# Side-chain changes in an antibody Fv against ribosomal protein bL33

The target was the bacterial large ribosomal subunit protein bL33.

Target sequence: MAVSPREKIMLQSTGKTKAGKPTGTFYTTYKNKRNTTDKLNIKKFDPRAWNSETSKCGMHVLFKEKKIPK

Starting Fv, with each chain numbered sequentially: VH: EVQLVQSGAEVKKPGSSVKVSCKASGGSFRYSQFSWVRQAPGQGLEWMGAIMVIYDATNYAQKFQGRVTITADESTSTAYMELSSLRSEDTAVYYCARELFMELTGDYWGQGTLVTVSS VL: NFMLTQPHSVSESPGKTVTISCTRSSGSIKETDVQWYQQRPGSAPTTVIYEDSERPSGVPDRFSGSIDSSSNSASLTISGLKTEDEADYYCQSKDFSMGVDVFGGGTKLTVL

A model of the two together, with the target as the first chain:
Amino acid sequence: MAVSPREKIMLQSTGKTKAGKPTGTFYTTYKNKRNTTDKLNIKKFDPRAWNSETSKCGMHVLFKEKKIPK
Amino acid sequence: EVQLVQSGAEVKKPGSSVKVSCKASGGSFRYSQFSWVRQAPGQGLEWMGAIMVIYDATNYAQKFQGRVTITADESTSTAYMELSSLRSEDTAVYYCARELFMELTGDYWGQGTLVTVSS
Amino acid sequence: NFMLTQPHSVSESPGKTVTISCTRSSGSIKETDVQWYQQRPGSAPTTVIYEDSERPSGVPDRFSGSIDSSSNSASLTISGLKTEDEADYYCQSKDFSMGVDVFGGGTKLTVL
């Protein structure tokens, strides 16, 4: 079975802590190079992100694609 | 109360594999990151990798890429680290460390697991 | 892709104050939160500082953490030293560009 070529990428949260610093939440995943050349920007749950409306950690924020450094 | 209990000490031969478990209690297992950190005798702490449970997302230190596999099982609240192709330099105490995202409390550490690699 | 540098050892007398430095080699120390761990001989590490300066429950307030942007370093300060403070101390932060954790080399604190 042929498998589409895949690139390992990092998705990094734009979420902020209560103190306003980046949460640093990220995860590595794969994207199919043949289906897109644009960087991914997706909403995902960041459990470290401060939600001022609920006064609790955890909210959906934008995650941005980053290259995995060599 | 947050507690991490690791599996017992192991003696392994070169070329074999070891799988260390880390059973967590307290807090949300799903909203945790588990890291594996080892310490060779008389040496400092060396980060091996981590898993973010909610996304089943792993990242490994370059030194261990290809030899280490970190997993988590939500049904048993247990994280695992498997290290393959063991050599004498892999003799160390292996720690799991847990970050509980929803609780602003710092990391919790397991008691450590001694893995001895000898011929 | 940075290193955290700590002094190999420090010593001080009971009742006095010691400061352990943790200097980041590239990029800003302010970029991520800094943790400090205490490891007594034969024991697992425990967290004494997280998020630069926060103490977990049960850690005495004589332990404090700080950041100095001008020297690009974090510091752990222990006042009123007790013999039970004799341990190895490690700083740690995240390297967001690599997605990994970075530990300092550790500092052996001797309380004479």

All structures and outcomes described here were predicted by computation, and none was measured.

## 1. Light-chain Asp33 to Ser

As a result of changing light-chain Asp33 to Ser, predicted affinity increased. The starting design could not be placed reliably on the target, whereas this one could, with Ser33 in CDR-L1 just grazing target Lys21. So slight a contact does not explain the gain, although a small neutral side chain may be easier to accommodate here than a carboxylate. This design became the baseline.

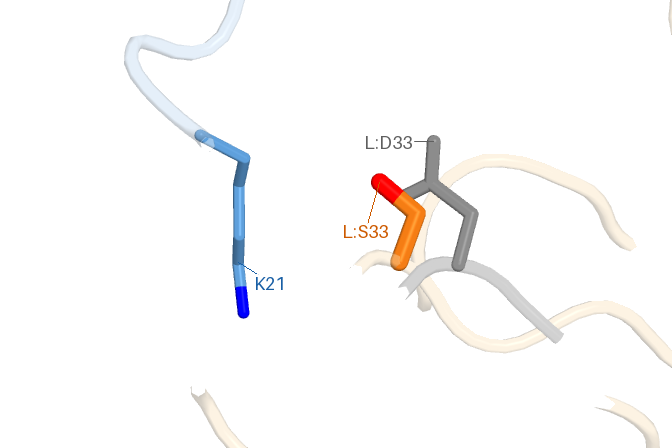
Light-chain Asp33 to Ser beside target Lys21, with the old side chain gray, the new one orange and the target blue. Throughout, dashed lines are the polar contacts of just the one model drawn; some don't hold up in repeat predictions, and the text doesn't count them.

## 2. Heavy-chain Tyr31 to Arg

Changing heavy-chain Tyr31 to Arg sharply reduced predicted binding. The tyrosine, in CDR-H1, had rested against target Phe45; with arginine, the complex had no dependable arrangement. A flexible, charged side chain was probably a poor substitute for a ring against this nonpolar partner. The baseline kept Tyr31.

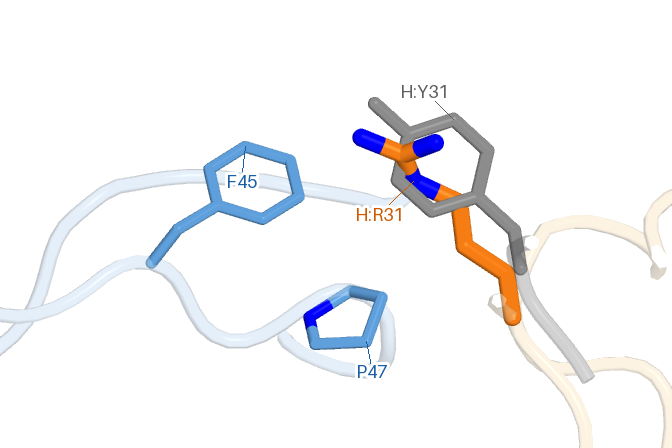
Heavy-chain Tyr31 to Arg, with target Phe45 and Pro47.

## 3. Light-chain Glu31 to Tyr

Applied to the baseline, light-chain Glu31 to Tyr disfavored modelled binding. Glu31, in CDR-L1, had only brushed target Pro22, yet replacing it left the binding mode uncertain. The contacts offered no clear reason, and the change was dropped.

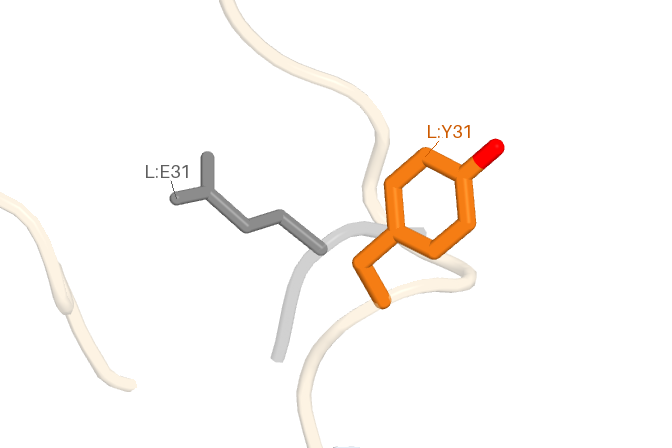
Light-chain Glu31 to Tyr, with no target residue near enough to show.

## 4. Light-chain Asp52 to Lys

In the light-chain Asp52 to Lys design, predicted recognition of the target was far poorer. Asp52, in CDR-L2, had formed a salt bridge with target Lys21, and the new design could not be positioned with confidence. Reversing the charge presumably turned an attraction into a repulsion. Asp52 was retained.

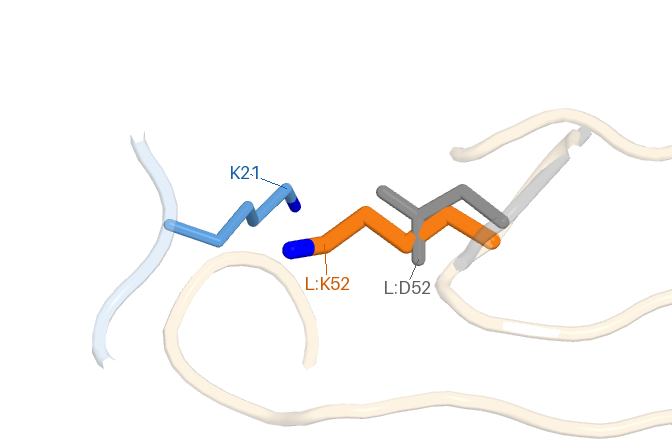
Light-chain Asp52 to Lys, superimposed on the baseline pose beside target Lys21.

## 5. Heavy-chain Tyr31 to Leu

With heavy-chain Tyr31 changed to Leu, computed affinity decreased. Leucine scarcely reached target Phe45, and a new contact between light-chain Glu51 and target Thr17 did not compensate. Together with the arginine result, this suggested that the site needed the reach and flat face of a ring as well as nonpolar character. The baseline stood.

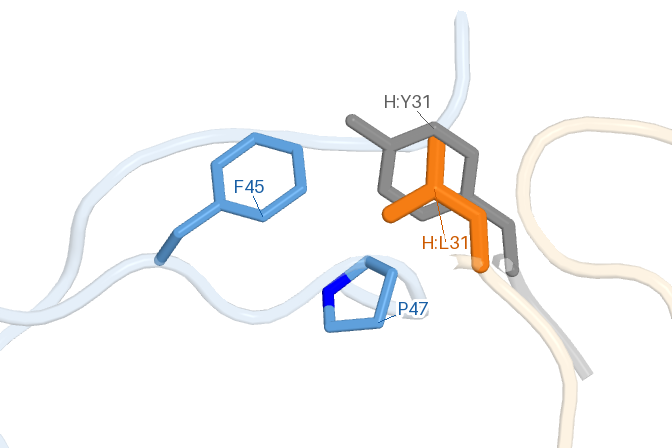
Heavy-chain Tyr31 to Leu, with target Phe45 and Pro47.

## 6. Heavy-chain Met102 to Lys

The effect of heavy-chain Met102 to Lys was to reduce predicted binding. Methionine, in CDR-H3, had lightly touched target Cys57, while lysine made no lasting contact with the target. Its charged tip may have been better suited to water than to that surface. Met102 stayed.

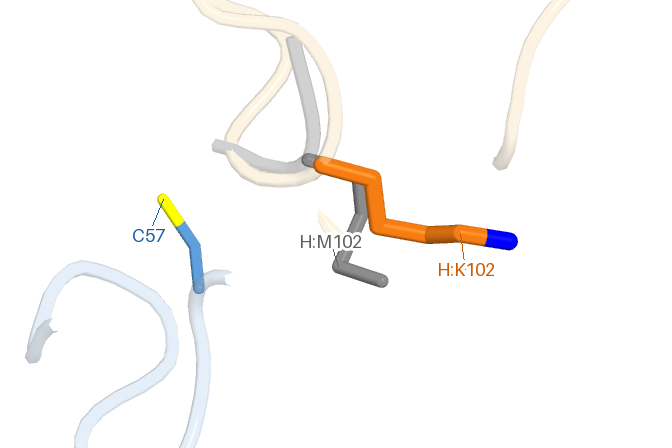
Heavy-chain Met102 to Lys, with target Cys57.

## 7. Light-chain Gly99 to Leu

Introduced into the baseline, light-chain Gly99 to Leu strongly favored modelled binding. Glycine, in CDR-L3, had made only glancing contact with target Phe26. Leucine lay against target Met10, Phe26 and Pro69, probably covering a hydrophobic patch that glycine, lacking a side chain, had left open.

Contacts also appeared elsewhere: heavy-chain Tyr31 and Met52 met target Pro47, and heavy-chain Tyr55 met target Thr25. One added side chain thus seemed to seat both chains more closely. This design became the baseline, carrying light-chain Ser33 and Leu99.

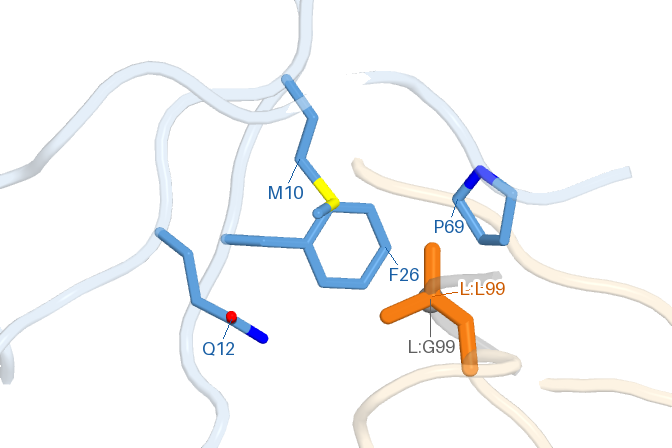
Light-chain Gly99 to Leu, with target Met10, Gln12, Phe26 and Pro69.

## 8. Heavy-chain Tyr55 to Phe

In the heavy-chain Tyr55 to Phe design, predicted recognition was essentially intact. Tyr55, in CDR-H2, had packed against target Thr25, Tyr27 and Lys44 and hydrogen-bonded to the backbone of target Phe45. Phenylalanine kept only the Thr25 and Tyr27 contacts, which implied that the ring mattered more than the hydroxyl. With no clear gain, the baseline kept tyrosine.

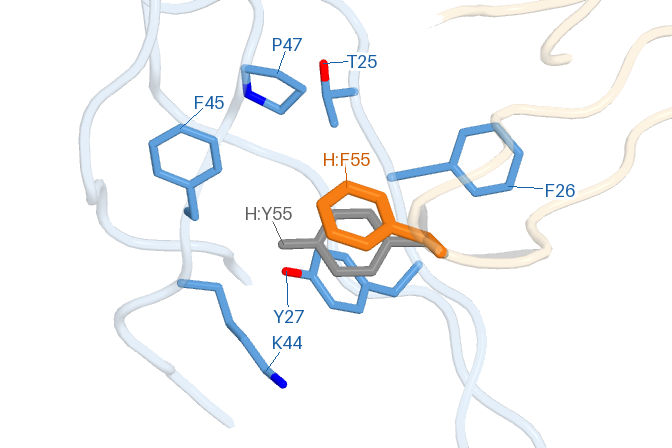
Heavy-chain Tyr55 to Phe, with target residues including Thr25, Tyr27, Lys44 and Phe45.

## 9. Heavy-chain Glu99 to Gln

After heavy-chain Glu99 was changed to Gln, computed affinity held. The salt bridge from this CDR-H3 residue to target Arg48 became a hydrogen bond. A neutral polar partner apparently served about as well, perhaps because an amide costs less to remove from water. The change was not carried forward.

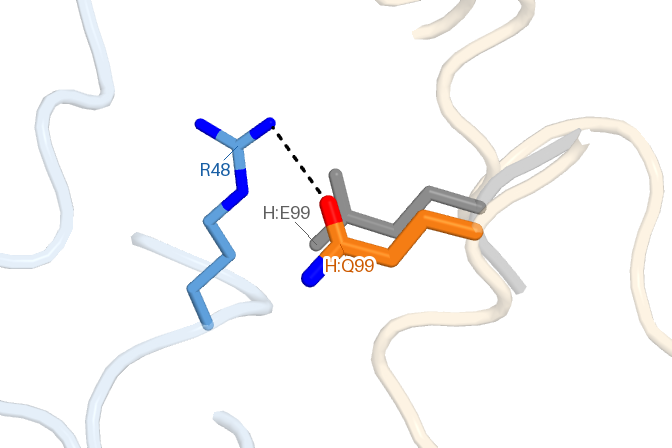
Heavy-chain Glu99 to Gln, with target Arg48.

## 10. Heavy-chain Tyr55 to Asp

Changing heavy-chain Tyr55 to Asp reduced predicted binding. Aspartate retained only the contact with target Tyr27, and heavy-chain Met52 parted from target Pro47. Since phenylalanine had been tolerated, the likely cost was losing the broad ring that spanned target Thr25 and Tyr27. The baseline was unchanged.

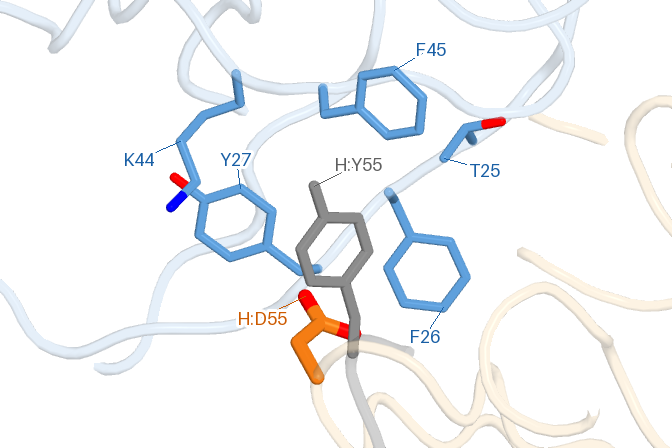
Heavy-chain Tyr55 to Asp, with target Thr25, Phe26, Tyr27, Lys44 and Phe45.

## 11. Heavy-chain Phe101 to Trp

Applied to the baseline, heavy-chain Phe101 to Trp disfavored modelled binding. At this CDR-H3 position, both rings lay against target Pro47 and Arg48. Heavy-chain Met52 exchanged target Pro47 for Phe26, and the backbone of light-chain Phe96 gained a hydrogen bond to target Gln12. These shifts did not clearly explain the decline, though the larger ring may have crowded the site. Tryptophan was set aside.

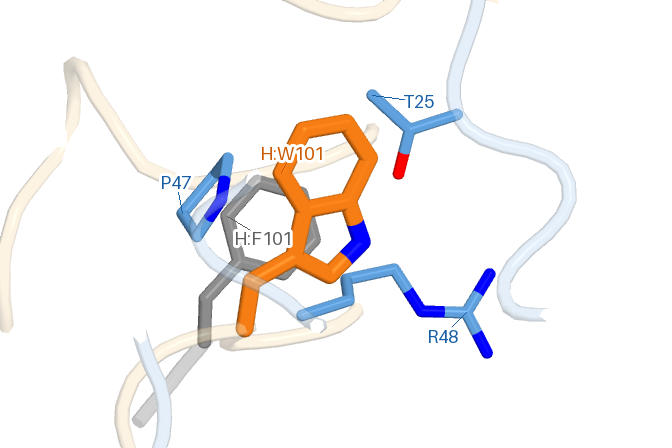
Heavy-chain Phe101 to Trp, with target Thr25, Pro47 and Arg48.

## 12. Light-chain Thr32 to Ser

In the light-chain Thr32 to Ser design, predicted recognition was about the same. This CDR-L1 residue hydrogen-bonded to target Lys21 through its backbone, so the bond survived removal of a methyl group. Light-chain Phe96 lost contact with target Thr23 at no evident cost. The baseline kept Thr32.

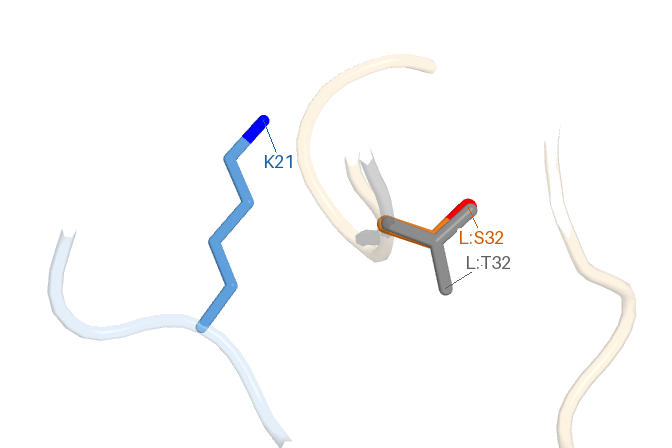
Light-chain Thr32 to Ser, with target Lys21.

## 13. Light-chain Thr32 to Asn

When light-chain Thr32 was changed to Asn, computed affinity again held. The backbone bond to target Lys21 persisted, suggesting that small polar side chains were interchangeable here. Light-chain Lys94 no longer sat near the similarly charged target Arg48, but this brought no net benefit, and threonine remained.

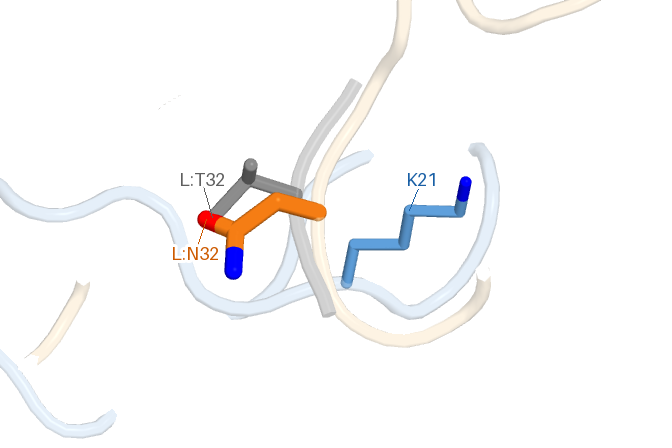
Light-chain Thr32 to Asn, with target Lys21.

## 14. Heavy-chain Phe101 to Leu

The effect of heavy-chain Phe101 to Leu was to boost predicted binding. Leucine preserved the packing against target Pro47 and Arg48. Heavy-chain Met52 lost its contact with target Pro47, as it had with tryptophan, so that loss could not account for the opposite outcomes. The order of leucine, then phenylalanine, then tryptophan suggested that a smaller hydrophobic group fitted more comfortably. This design became the baseline.

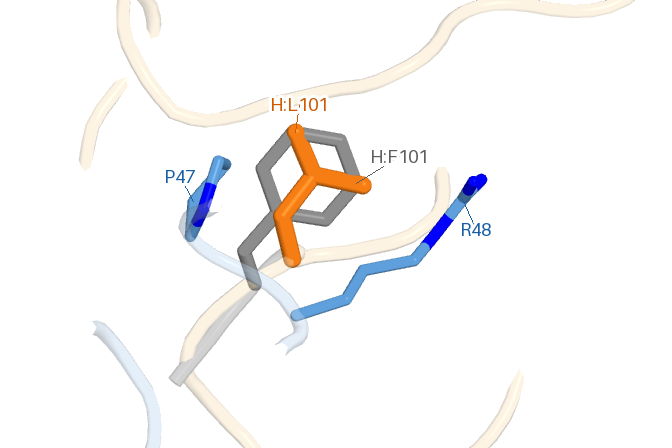
Heavy-chain Phe101 to Leu, with target Pro47 and Arg48.

## 15. Heavy-chain Tyr55 to Arg

On the new baseline, heavy-chain Tyr55 to Arg disfavored modelled binding. Arginine still reached target Tyr27, but it gave up the other packing and the backbone hydrogen bond, and brought a positive charge near target Lys44. Repulsion may have contributed, although the decline with aspartate pointed to the missing ring as a shared cause. Tyr55 was kept.

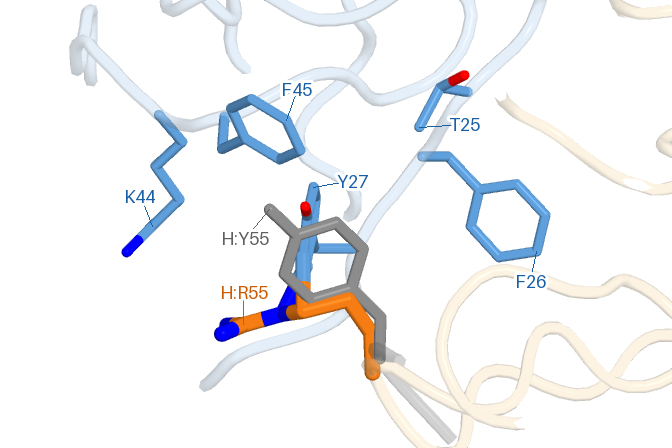
Heavy-chain Tyr55 to Arg, with target Thr25, Phe26, Tyr27, Lys44 and Phe45.

## 16. Heavy-chain Ala57 to Leu

In the heavy-chain Ala57 to Leu design, predicted recognition was poorer. Alanine, in CDR-H2, had sat against target Phe26. Leucine reached target Tyr27 and Thr28 as well, but heavy-chain Tyr55 lost contact with target Thr25. The extra bulk may have disturbed more useful packing than it added. Ala57 was retained.

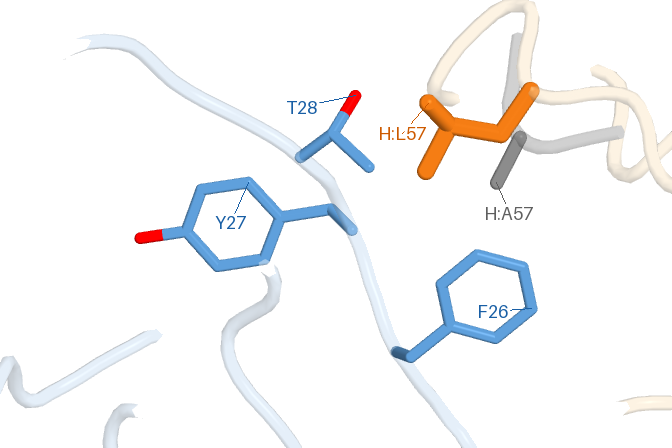
Heavy-chain Ala57 to Leu, with target Phe26, Tyr27 and Thr28.

## The final design

The best design combined light-chain Asp33 to Ser, light-chain Gly99 to Leu and heavy-chain Phe101 to Leu. Its interface was modelled with confidence, and it was predicted to bind far better than the start.

Final sequence: VH: EVQLVQSGAEVKKPGSSVKVSCKASGGSFRYSQFSWVRQAPGQGLEWMGAIMVIYDATNYAQKFQGRVTITADESTSTAYMELSSLRSEDTAVYYCARELLMELTGDYWGQGTLVTVSS VL: NFMLTQPHSVSESPGKTVTISCTRSSGSIKETSVQWYQQRPGSAPTTVIYEDSERPSGVPDRFSGSIDSSSNSASLTISGLKTEDEADYYCQSKDFSMLVDVFGGGTKLTVL

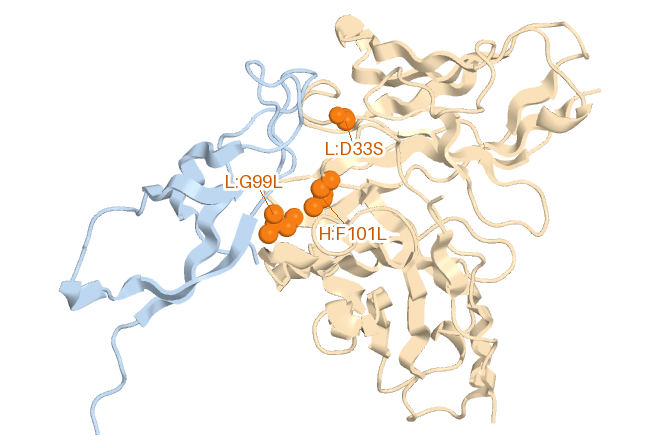
The final complex, with the target pale blue, the Fv pale orange and side chains that differ from the start as orange spheres.

## What the target wanted from a binder

The predictions favored nonpolar side chains sized to their sites: leucine at light-chain 99 against target Met10, Phe26 and Pro69, leucine at heavy-chain 101 against target Pro47 and Arg48, and a small alanine at heavy-chain 57 against target Phe26. They favored aromatic rings at heavy-chain 31, facing target Phe45 and Pro47, and heavy-chain 55, facing target Thr25 and Tyr27. Methionine suited heavy-chain 102, which met target Phe45, Pro47 and Cys57 in the final design.

Near target Lys21, the preferred residues were an acid at light-chain 52 and serine at light-chain 33, while light-chain 32 accepted Thr, Ser or Asn. Either Glu or Gln at heavy-chain 99 could partner target Arg48.

The predictions disfavored positive charges at heavy-chain 31 and 102 and light-chain 52, either charge at heavy-chain 55, tyrosine in place of light-chain Glu31, and added bulk at heavy-chain 57 or 101, even when that bulk brought new contacts.